# Nanobody design against a GNAT family acetyltransferase

The site on this GNAT family acetyltransferase from Eubacteriales poses a mixed chemical problem: a glutamate-rich helix lies beside a strand bearing aromatic side chains. A binder has to cover nonpolar surface right next to carboxylates, which are costly to take out of water.

Target sequence: MVEFSGLVKINFFKKEKFTGSCGGMCFKVESKDENSVLLATIWPGPYSSDHTPDEKKQYAEFAFSPEGLEEIQEWLEEQYQAQSALWKPVRIG

Starting nanobody: QVQLVETGGGLVQPGGSLRLSCTASGFDFSIYNMTWYRQAPGKQRELVAVIGAMRDRANYTDSVRGRFTISRDNTKNMVYLQMNSLKPEDTAVYYCNVNAYYSWGQGTQVTVSS

Co-folded model of the target and the binder:
């Protein structure tokens, strides 16, 4: 389960990004376009966004508002479940 | 390849209504958010409304909340924007787009003027 909207408020994103993961799905939430848009990015772990090929990343945009932040949480849960084959743990060794 | 075709724009008076349609193809429509954007002359493109893939959850920019309604029909691969109580400030070219896809269609012109 992905849950962050109760941990951070919309004003957090005026200056900060939020990153996290859920069972092999990594994600980042950040503001865009002068705090008019929330941009959510997901990708398969275990590496950070900067160390993950662009073609593995997926994006969604939401209004910069408390409602938009709640919709990102719903979107993250939907993508985690709908694309579960992409989130398999990487075996190292 | 992804194709997005917007229709339904036109000229209306303030207070009028329009319904925009977007036909989408080239991807699994049922698992992606769909978004309406608009761009007025000389301004940056801005997000208007987002509708989720499941349960038809919707999210709106403040300037259209209560006046516009986004909806989708997954059986027809279509997304709609019902625009009520239109104002001159809503004048723009309207575009639809898919989750994480940035290739734009031609859009549909909405003009609200007396």

Numbering is sequential along each chain and follows no antibody scheme. Every structure and binding outcome described here is computed rather than measured.

## 1. V50P, G52T, A100L

Computed binding goes down when V50P, G52T and A100L are made together. In the starting design, binder Val50 rests on target Phe62, binder Ala100 rests on target Tyr59, and binder Gly52 has no steady partner. The mutant cannot be placed reliably on the target, and no single edit can be blamed.

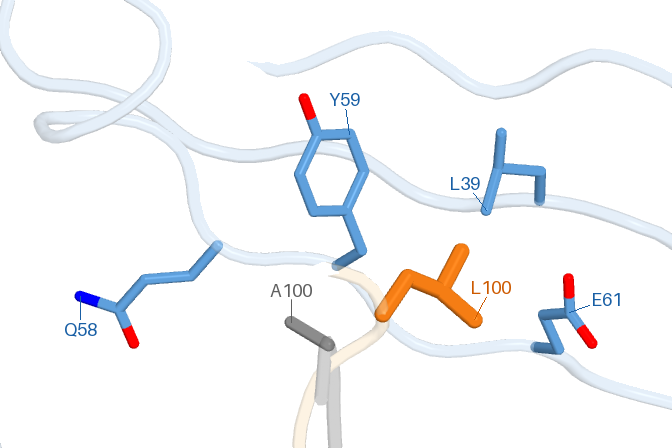
A100L beside target Leu39, Gln58, Tyr59 and Glu61, with the old side chain gray, the new one orange and the target's residues blue. Here and below, any dashes link polar atoms that lie close in one sampled model; a bond that most other predictions lack is treated as absent in the text.

## 2. A100F

With A100F alone, computed binding also goes down from the start. The methyl group of binder Ala100, in CDR3, lies against target Tyr59, whereas the phenylalanine mutant has no dependable pose. An aromatic ring may need more room than this spot offers.

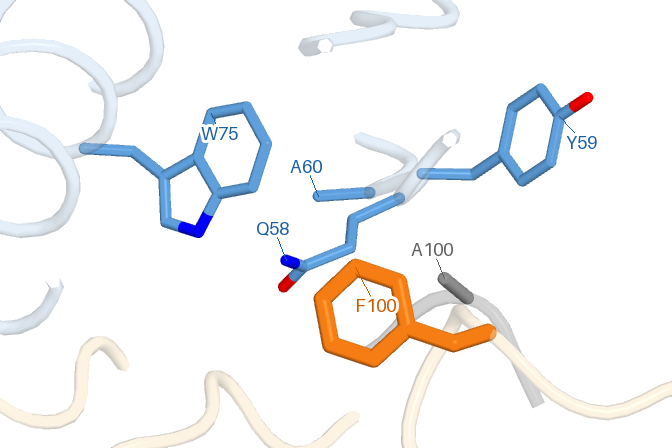
A100F overlaid on the earlier pose, with target Gln58, Tyr59, Ala60 and Trp75.

## 3. R57H, A100W, Y102I

Combining R57H, A100W and Y102I sends computed binding down. Beforehand, binder Arg57 forms a salt bridge with target Glu71, while binder Ala100 and Tyr102 lean on target Tyr59. The mutant's placement is uncertain. Lost positive charge and added CDR3 bulk are both plausible causes.

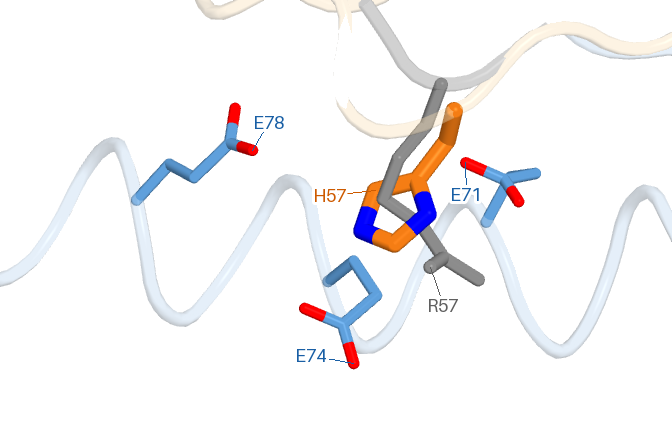
R57H overlaid on the earlier pose, with target Glu71, Glu74 and Glu78.

## 4. N59D

Computed binding goes down with N59D. Binder Asn59, in CDR2, hydrogen-bonds to the backbone of target Ala63 and touches target Glu71; the mutant yields no trustworthy complex. Aspartate has nearly the same shape, but its side chain cannot donate a hydrogen bond and is probably repelled by the glutamate.

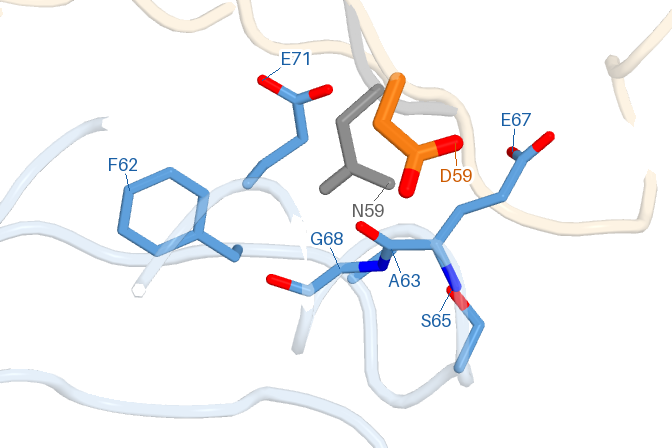
N59D overlaid on the earlier pose, near target Ala63, Glu67 and Glu71.

## 5. I31T, Y32W, A100M

For the mutant carrying I31T, Y32W and A100M, computed binding goes down, so the start remains the best design so far. There, binder Ile31 touches target Gln83 and hydrogen-bonds through its backbone to target Gln79, and binder Tyr32 grazes target Gln58. The new contacts cannot be read with confidence. Enlarging binder Ala100 beside target Tyr59 is again a suspect, though either CDR1 edit could contribute.

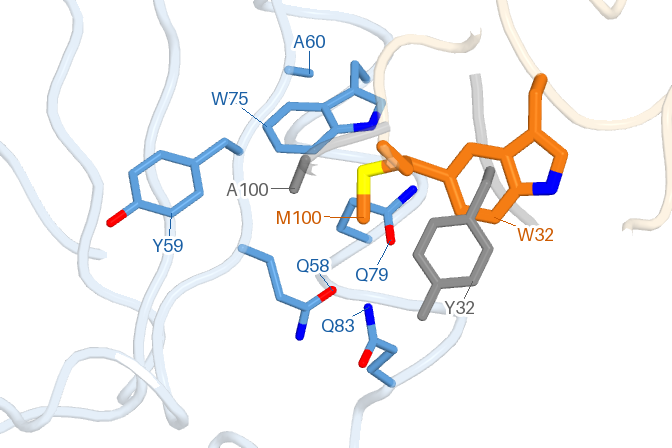
A100M and Y32W near target Gln58, Tyr59, Trp75, Gln79 and Gln83.

## 6. N33L, D56G, N59S

Together, N33L, D56G and N59S take computed binding up, and all three are carried forward in the best design so far.

Binder Asn33 only brushes target Ala60, Phe62 and Trp75, whereas leucine settles against the aromatic rings of Phe62 and Trp75, a natural match for a nonpolar side chain. Binder Ser59 gives up the bond to target Ala63, but touches target Glu67 and hydrogen-bonds to target Glu71 through both backbone and hydroxyl. Binder position 56 has no steady contact before or after, though removing an acid may ease repulsion from the helix.

Elsewhere, the backbones of binder Ala53 and Met54 gain hydrogen bonds to target Glu78, and binder Ile31 reaches target Ala82. The credit cannot be divided among the edits from this mutant alone.

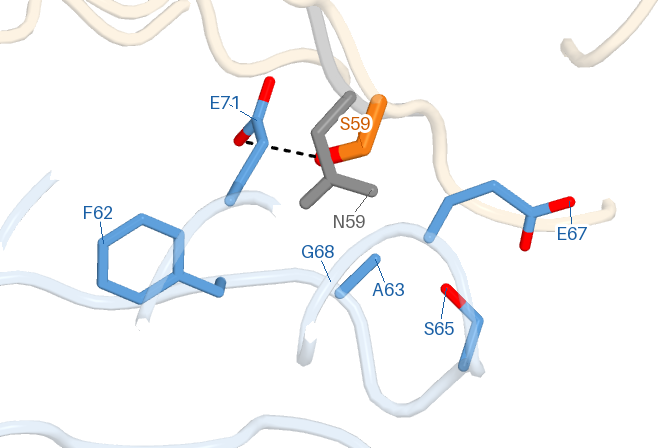
N59S near target Phe62, Ala63, Glu67 and Glu71.

## 7. G52N, S59Q, Y101F

Computed binding goes down after G52N, S59Q and Y101F. Binder Asn52 hydrogen-bonds to target Glu74 and Glu78, where glycine hardly reaches the helix. However, binder Gln59 trades serine's hydrogen bonds with target Glu71 for a bond to the Ala63 backbone, and binder Phe101 lacks the tyrosine's contact with target Tyr59.

The nanobody also shifts, breaking the backbone bonds from binder Ala53 and Met54 to target Glu78 and the salt bridge from binder Arg55 to target Glu77. The new bonds apparently do not repay these losses.

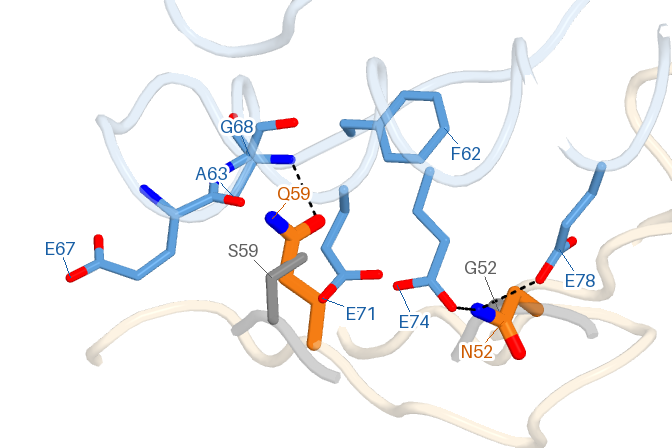
S59Q and G52N near target Ala63, Glu67, Glu71, Glu74 and Glu78.

## 8. V50E

V50E drives computed binding far down. Binder Val50 sits against target Phe62 and Glu71, and with glutamate there no reliable pose emerges. The likely trouble is a charge pressed against an aromatic ring and another carboxylate.

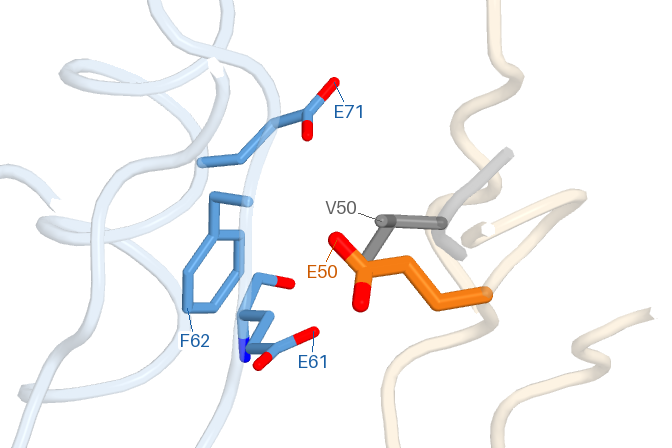
V50E beside target Glu61, Phe62 and Glu71.

## 9. I51R

With I51R, computed binding goes down. Binder Ile51 just skims target Glu71, while arginine finds no lasting partner, and the salt bridge between binder Arg55 and target Glu77 disappears. Even against an acidic helix, positive charge seems to need the right placement.

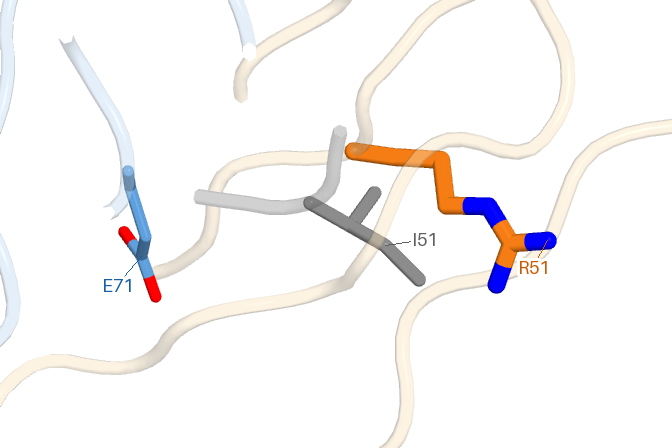
I51R beside target Glu71.

## 10. G52T

Computed binding goes up with G52T, which joins the best design so far. Binder Gly52 makes only glancing contact with target Glu71 and Glu78. Threonine fits against target Glu71 and Glu74 and hydrogen-bonds to Glu74, so it probably fills a gap while giving a carboxylate a partner. The same edit is part of mutant 1, a reminder that a combination says little about each of its members.

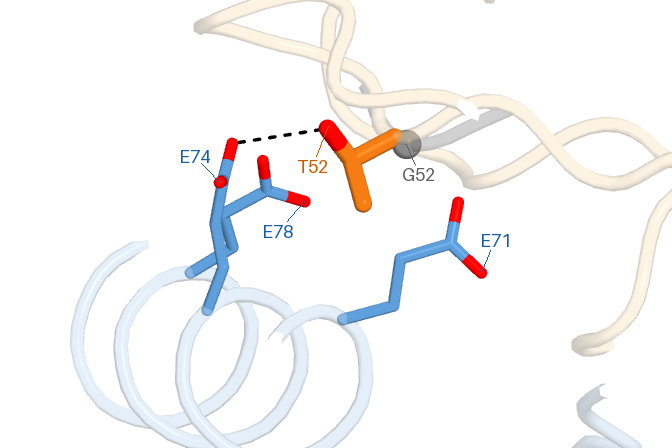
G52T beside target Glu71, Glu74 and Glu78.

## 11. Y32N, T52G, S59N

Y32N, T52G and S59N bring computed binding down sharply. Binder position 32 loses a faint touch on target Gln83. Binder Gly52 gives up threonine's hold on target Glu71 and Glu74, and binder Asn59 hydrogen-bonds to the target Ala63 backbone instead of Glu71. Binder Val50 and Arg57 also come away from target Glu71 and Glu70 respectively, although binder Tyr37 gains contact with target Glu61. The pattern suggests a looser fit along the helix.

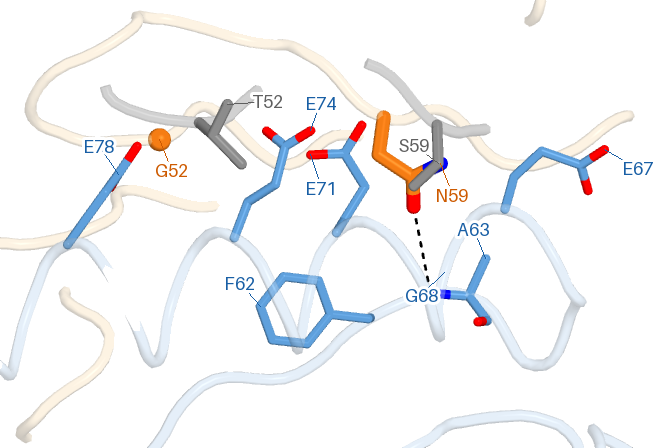
S59N and T52G near target Ala63, Glu67, Glu71 and Glu74.

## 12. S59N

S59N by itself is enough to send computed binding far down. Asparagine again bonds to the target Ala63 backbone and still touches target Glu71, but serine's hydrogen bonds to that glutamate are gone. Binder Val50 and Thr52 lose contact with it too, and binder Leu47 leaves target Ala63, while the binder Arg55 backbone gains a bond to target Glu78. Serine's small size may be what lets CDR2 close around target Glu71.

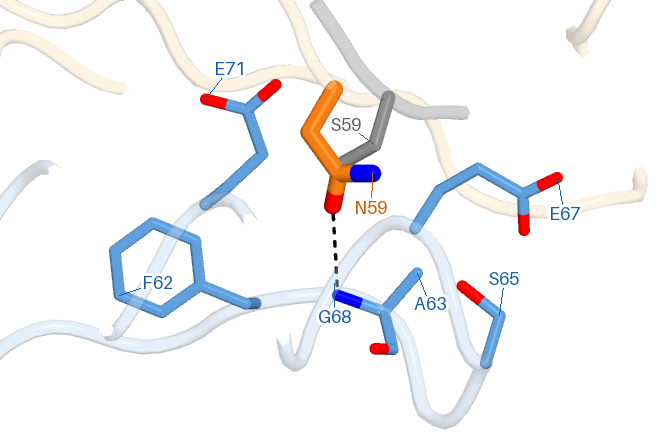
S59N near target Phe62, Ala63, Glu67 and Glu71.

## 13. L33E

Computed binding goes down steeply with L33E. Binder Leu33 covers target Phe62 and Trp75, whereas the glutamate mutant cannot be positioned with confidence. Burying a carboxylate on this aromatic patch would presumably cost hydration and return little.

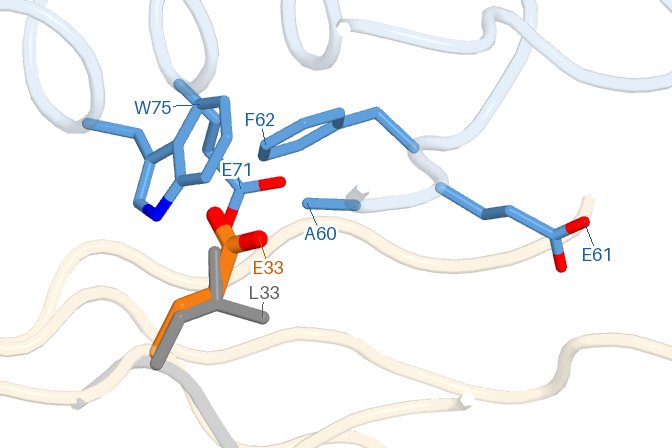
L33E overlaid on the earlier pose, near target Phe62, Glu71 and Trp75.

## 14. S59D

After S59D, computed binding goes down by a wide margin. The hydroxyl of binder Ser59 hydrogen-bonds to target Glu71, and aspartate would face that acid with a like charge. As in mutant 4, no convincing complex results, which is consistent with repulsion.

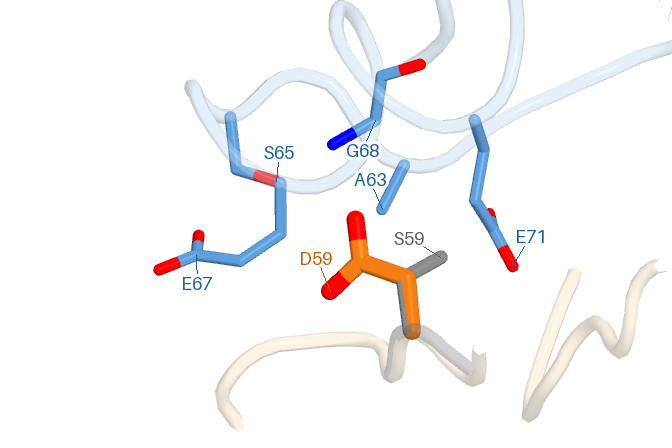
S59D overlaid on the earlier pose, near target Ala63, Glu67 and Glu71.

## 15. T52A, M54Y, Y102V

The combination of T52A, M54Y and Y102V takes computed binding far down. Before the edits, binder Thr52 bonds to target Glu74, binder Met54 lies on target Glu78, and binder Tyr102 rests on target Tyr59 and bonds to its backbone. The mutant's pose is too uncertain to show what survives. Losing the threonine hydroxyl may matter, but its share cannot be separated.

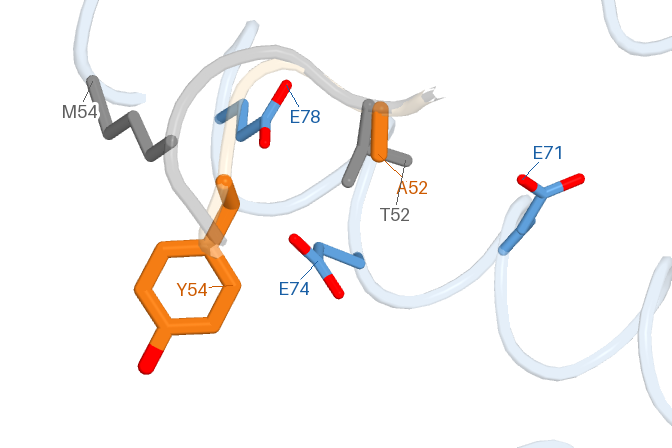
M54Y and T52A overlaid on the earlier pose, with target Glu71, Glu74 and Glu78.

## 16. Y102T

Computed binding holds about level with Y102T, and the edit is not kept. Binder Tyr102 touches target Tyr59 and hydrogen-bonds to its backbone, while threonine makes no steady contact. These CDR3 interactions therefore appear dispensable.

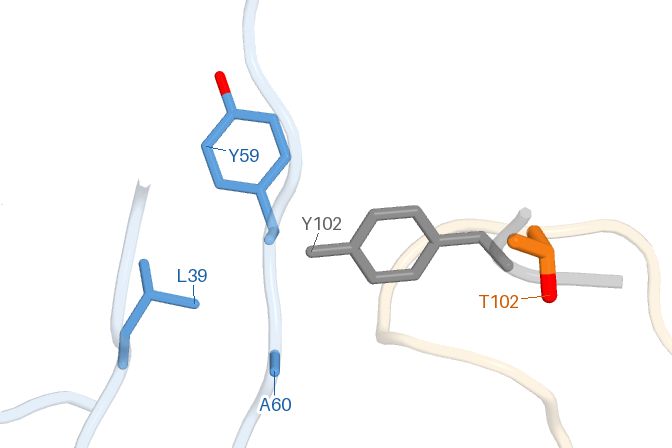
Y102T beside target Leu39, Tyr59 and Ala60.

## 17. V50L

V50L moves computed binding down. Leucine keeps valine's contact with target Phe62 but not with Glu71. Binder Thr52 no longer nestles against target Glu71 and Glu74, and binder Leu47 leaves target Ala63, although binder Ile31 and Tyr37 gain contact with target Gln83 and Glu61 respectively. The longer side chain may prop CDR2 away from the helix.

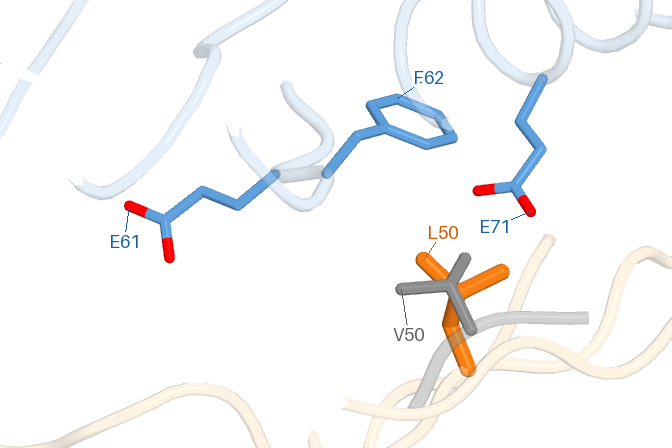
V50L beside target Glu61, Phe62 and Glu71.

## 18. V50P

With V50P, computed binding goes up, making this the best design so far. Like valine, proline touches both target Phe62 and Glu71, so the differences lie around it. Binder Thr52 now reaches target Trp75, and binder Ser59 adds a hydrogen bond to the target Ala63 backbone while keeping those to Glu71. Binder Leu47 and Tyr102 stop resting on target Ala63 and Tyr59 respectively. The compact ring plausibly seats CDR2 more snugly.

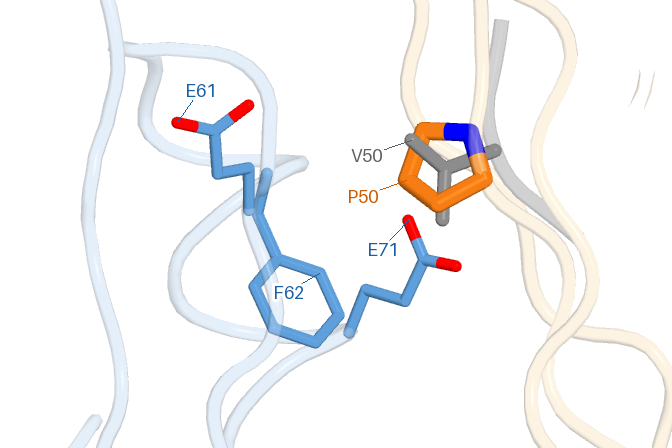
V50P beside target Glu61, Phe62 and Glu71.

## 19. I51V

I51V leaves computed binding essentially unchanged, and isoleucine stays. With either residue, binder position 51 hydrogen-bonds to target Glu71 through its backbone, which may explain why trimming the side chain matters so little.

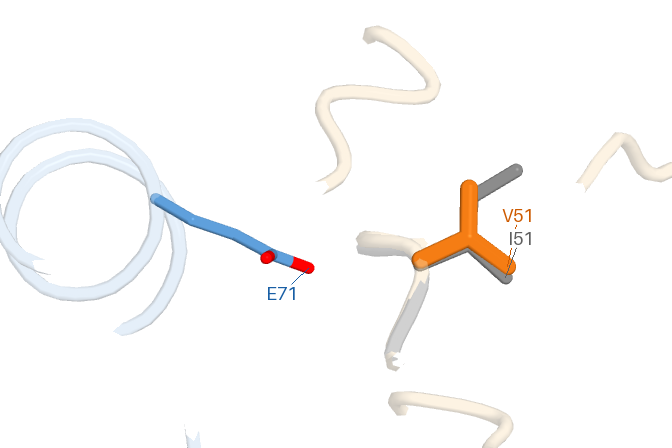
I51V beside target Glu71.

## The final design

Mutant 18 is the best overall. It carries N33L, V50P, G52T, D56G and N59S, its computed binding is far above that of the start, and its interface is predicted with confidence.

Final sequence: QVQLVETGGGLVQPGGSLRLSCTASGFDFSIYLMTWYRQAPGKQRELVAPITAMRGRASYTDSVRGRFTISRDNTKNMVYLQMNSLKPEDTAVYYCNVNAYYSWGQGTQVTVSS

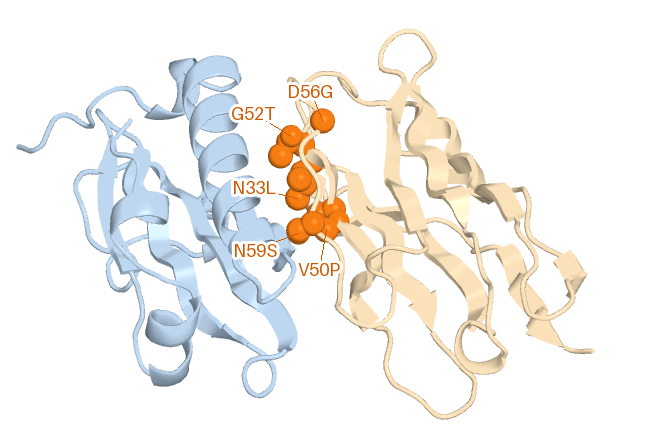
The whole final complex, with the target pale blue, the binder pale orange and side chains that differ from the start as orange spheres.

## What this target wants from a binder

The predictions favor nonpolar cover for target Phe62 and Trp75. Binder Leu33 meets both rings, while framework Leu47 and a compact residue at binder position 50, preferably proline, also lie on Phe62.

Along the acidic helix, they favor small hydrogen-bond donors on a close-fitting CDR2: binder Ser59 for target Glu71, and binder Thr52 for target Glu74. The binder backbone joins in, bonding from Ile51 to target Glu71, from Ala53 and Met54 to target Glu78, and from Ile31 to target Gln79. Binder Arg57 supplies salt bridges to target Glu70 and Glu74, though it is never edited alone. CDR3 makes little contact in the final model, and binder position 102 tolerates threonine.

The predictions disfavor acids at binder positions 33, 50 and 59, leucine at 50, arginine at 51, asparagine at 59 and probably any bulky residue at 100. Overall, they favor compact nonpolar side chains on the aromatic patch and short hydroxyl side chains beside the glutamates.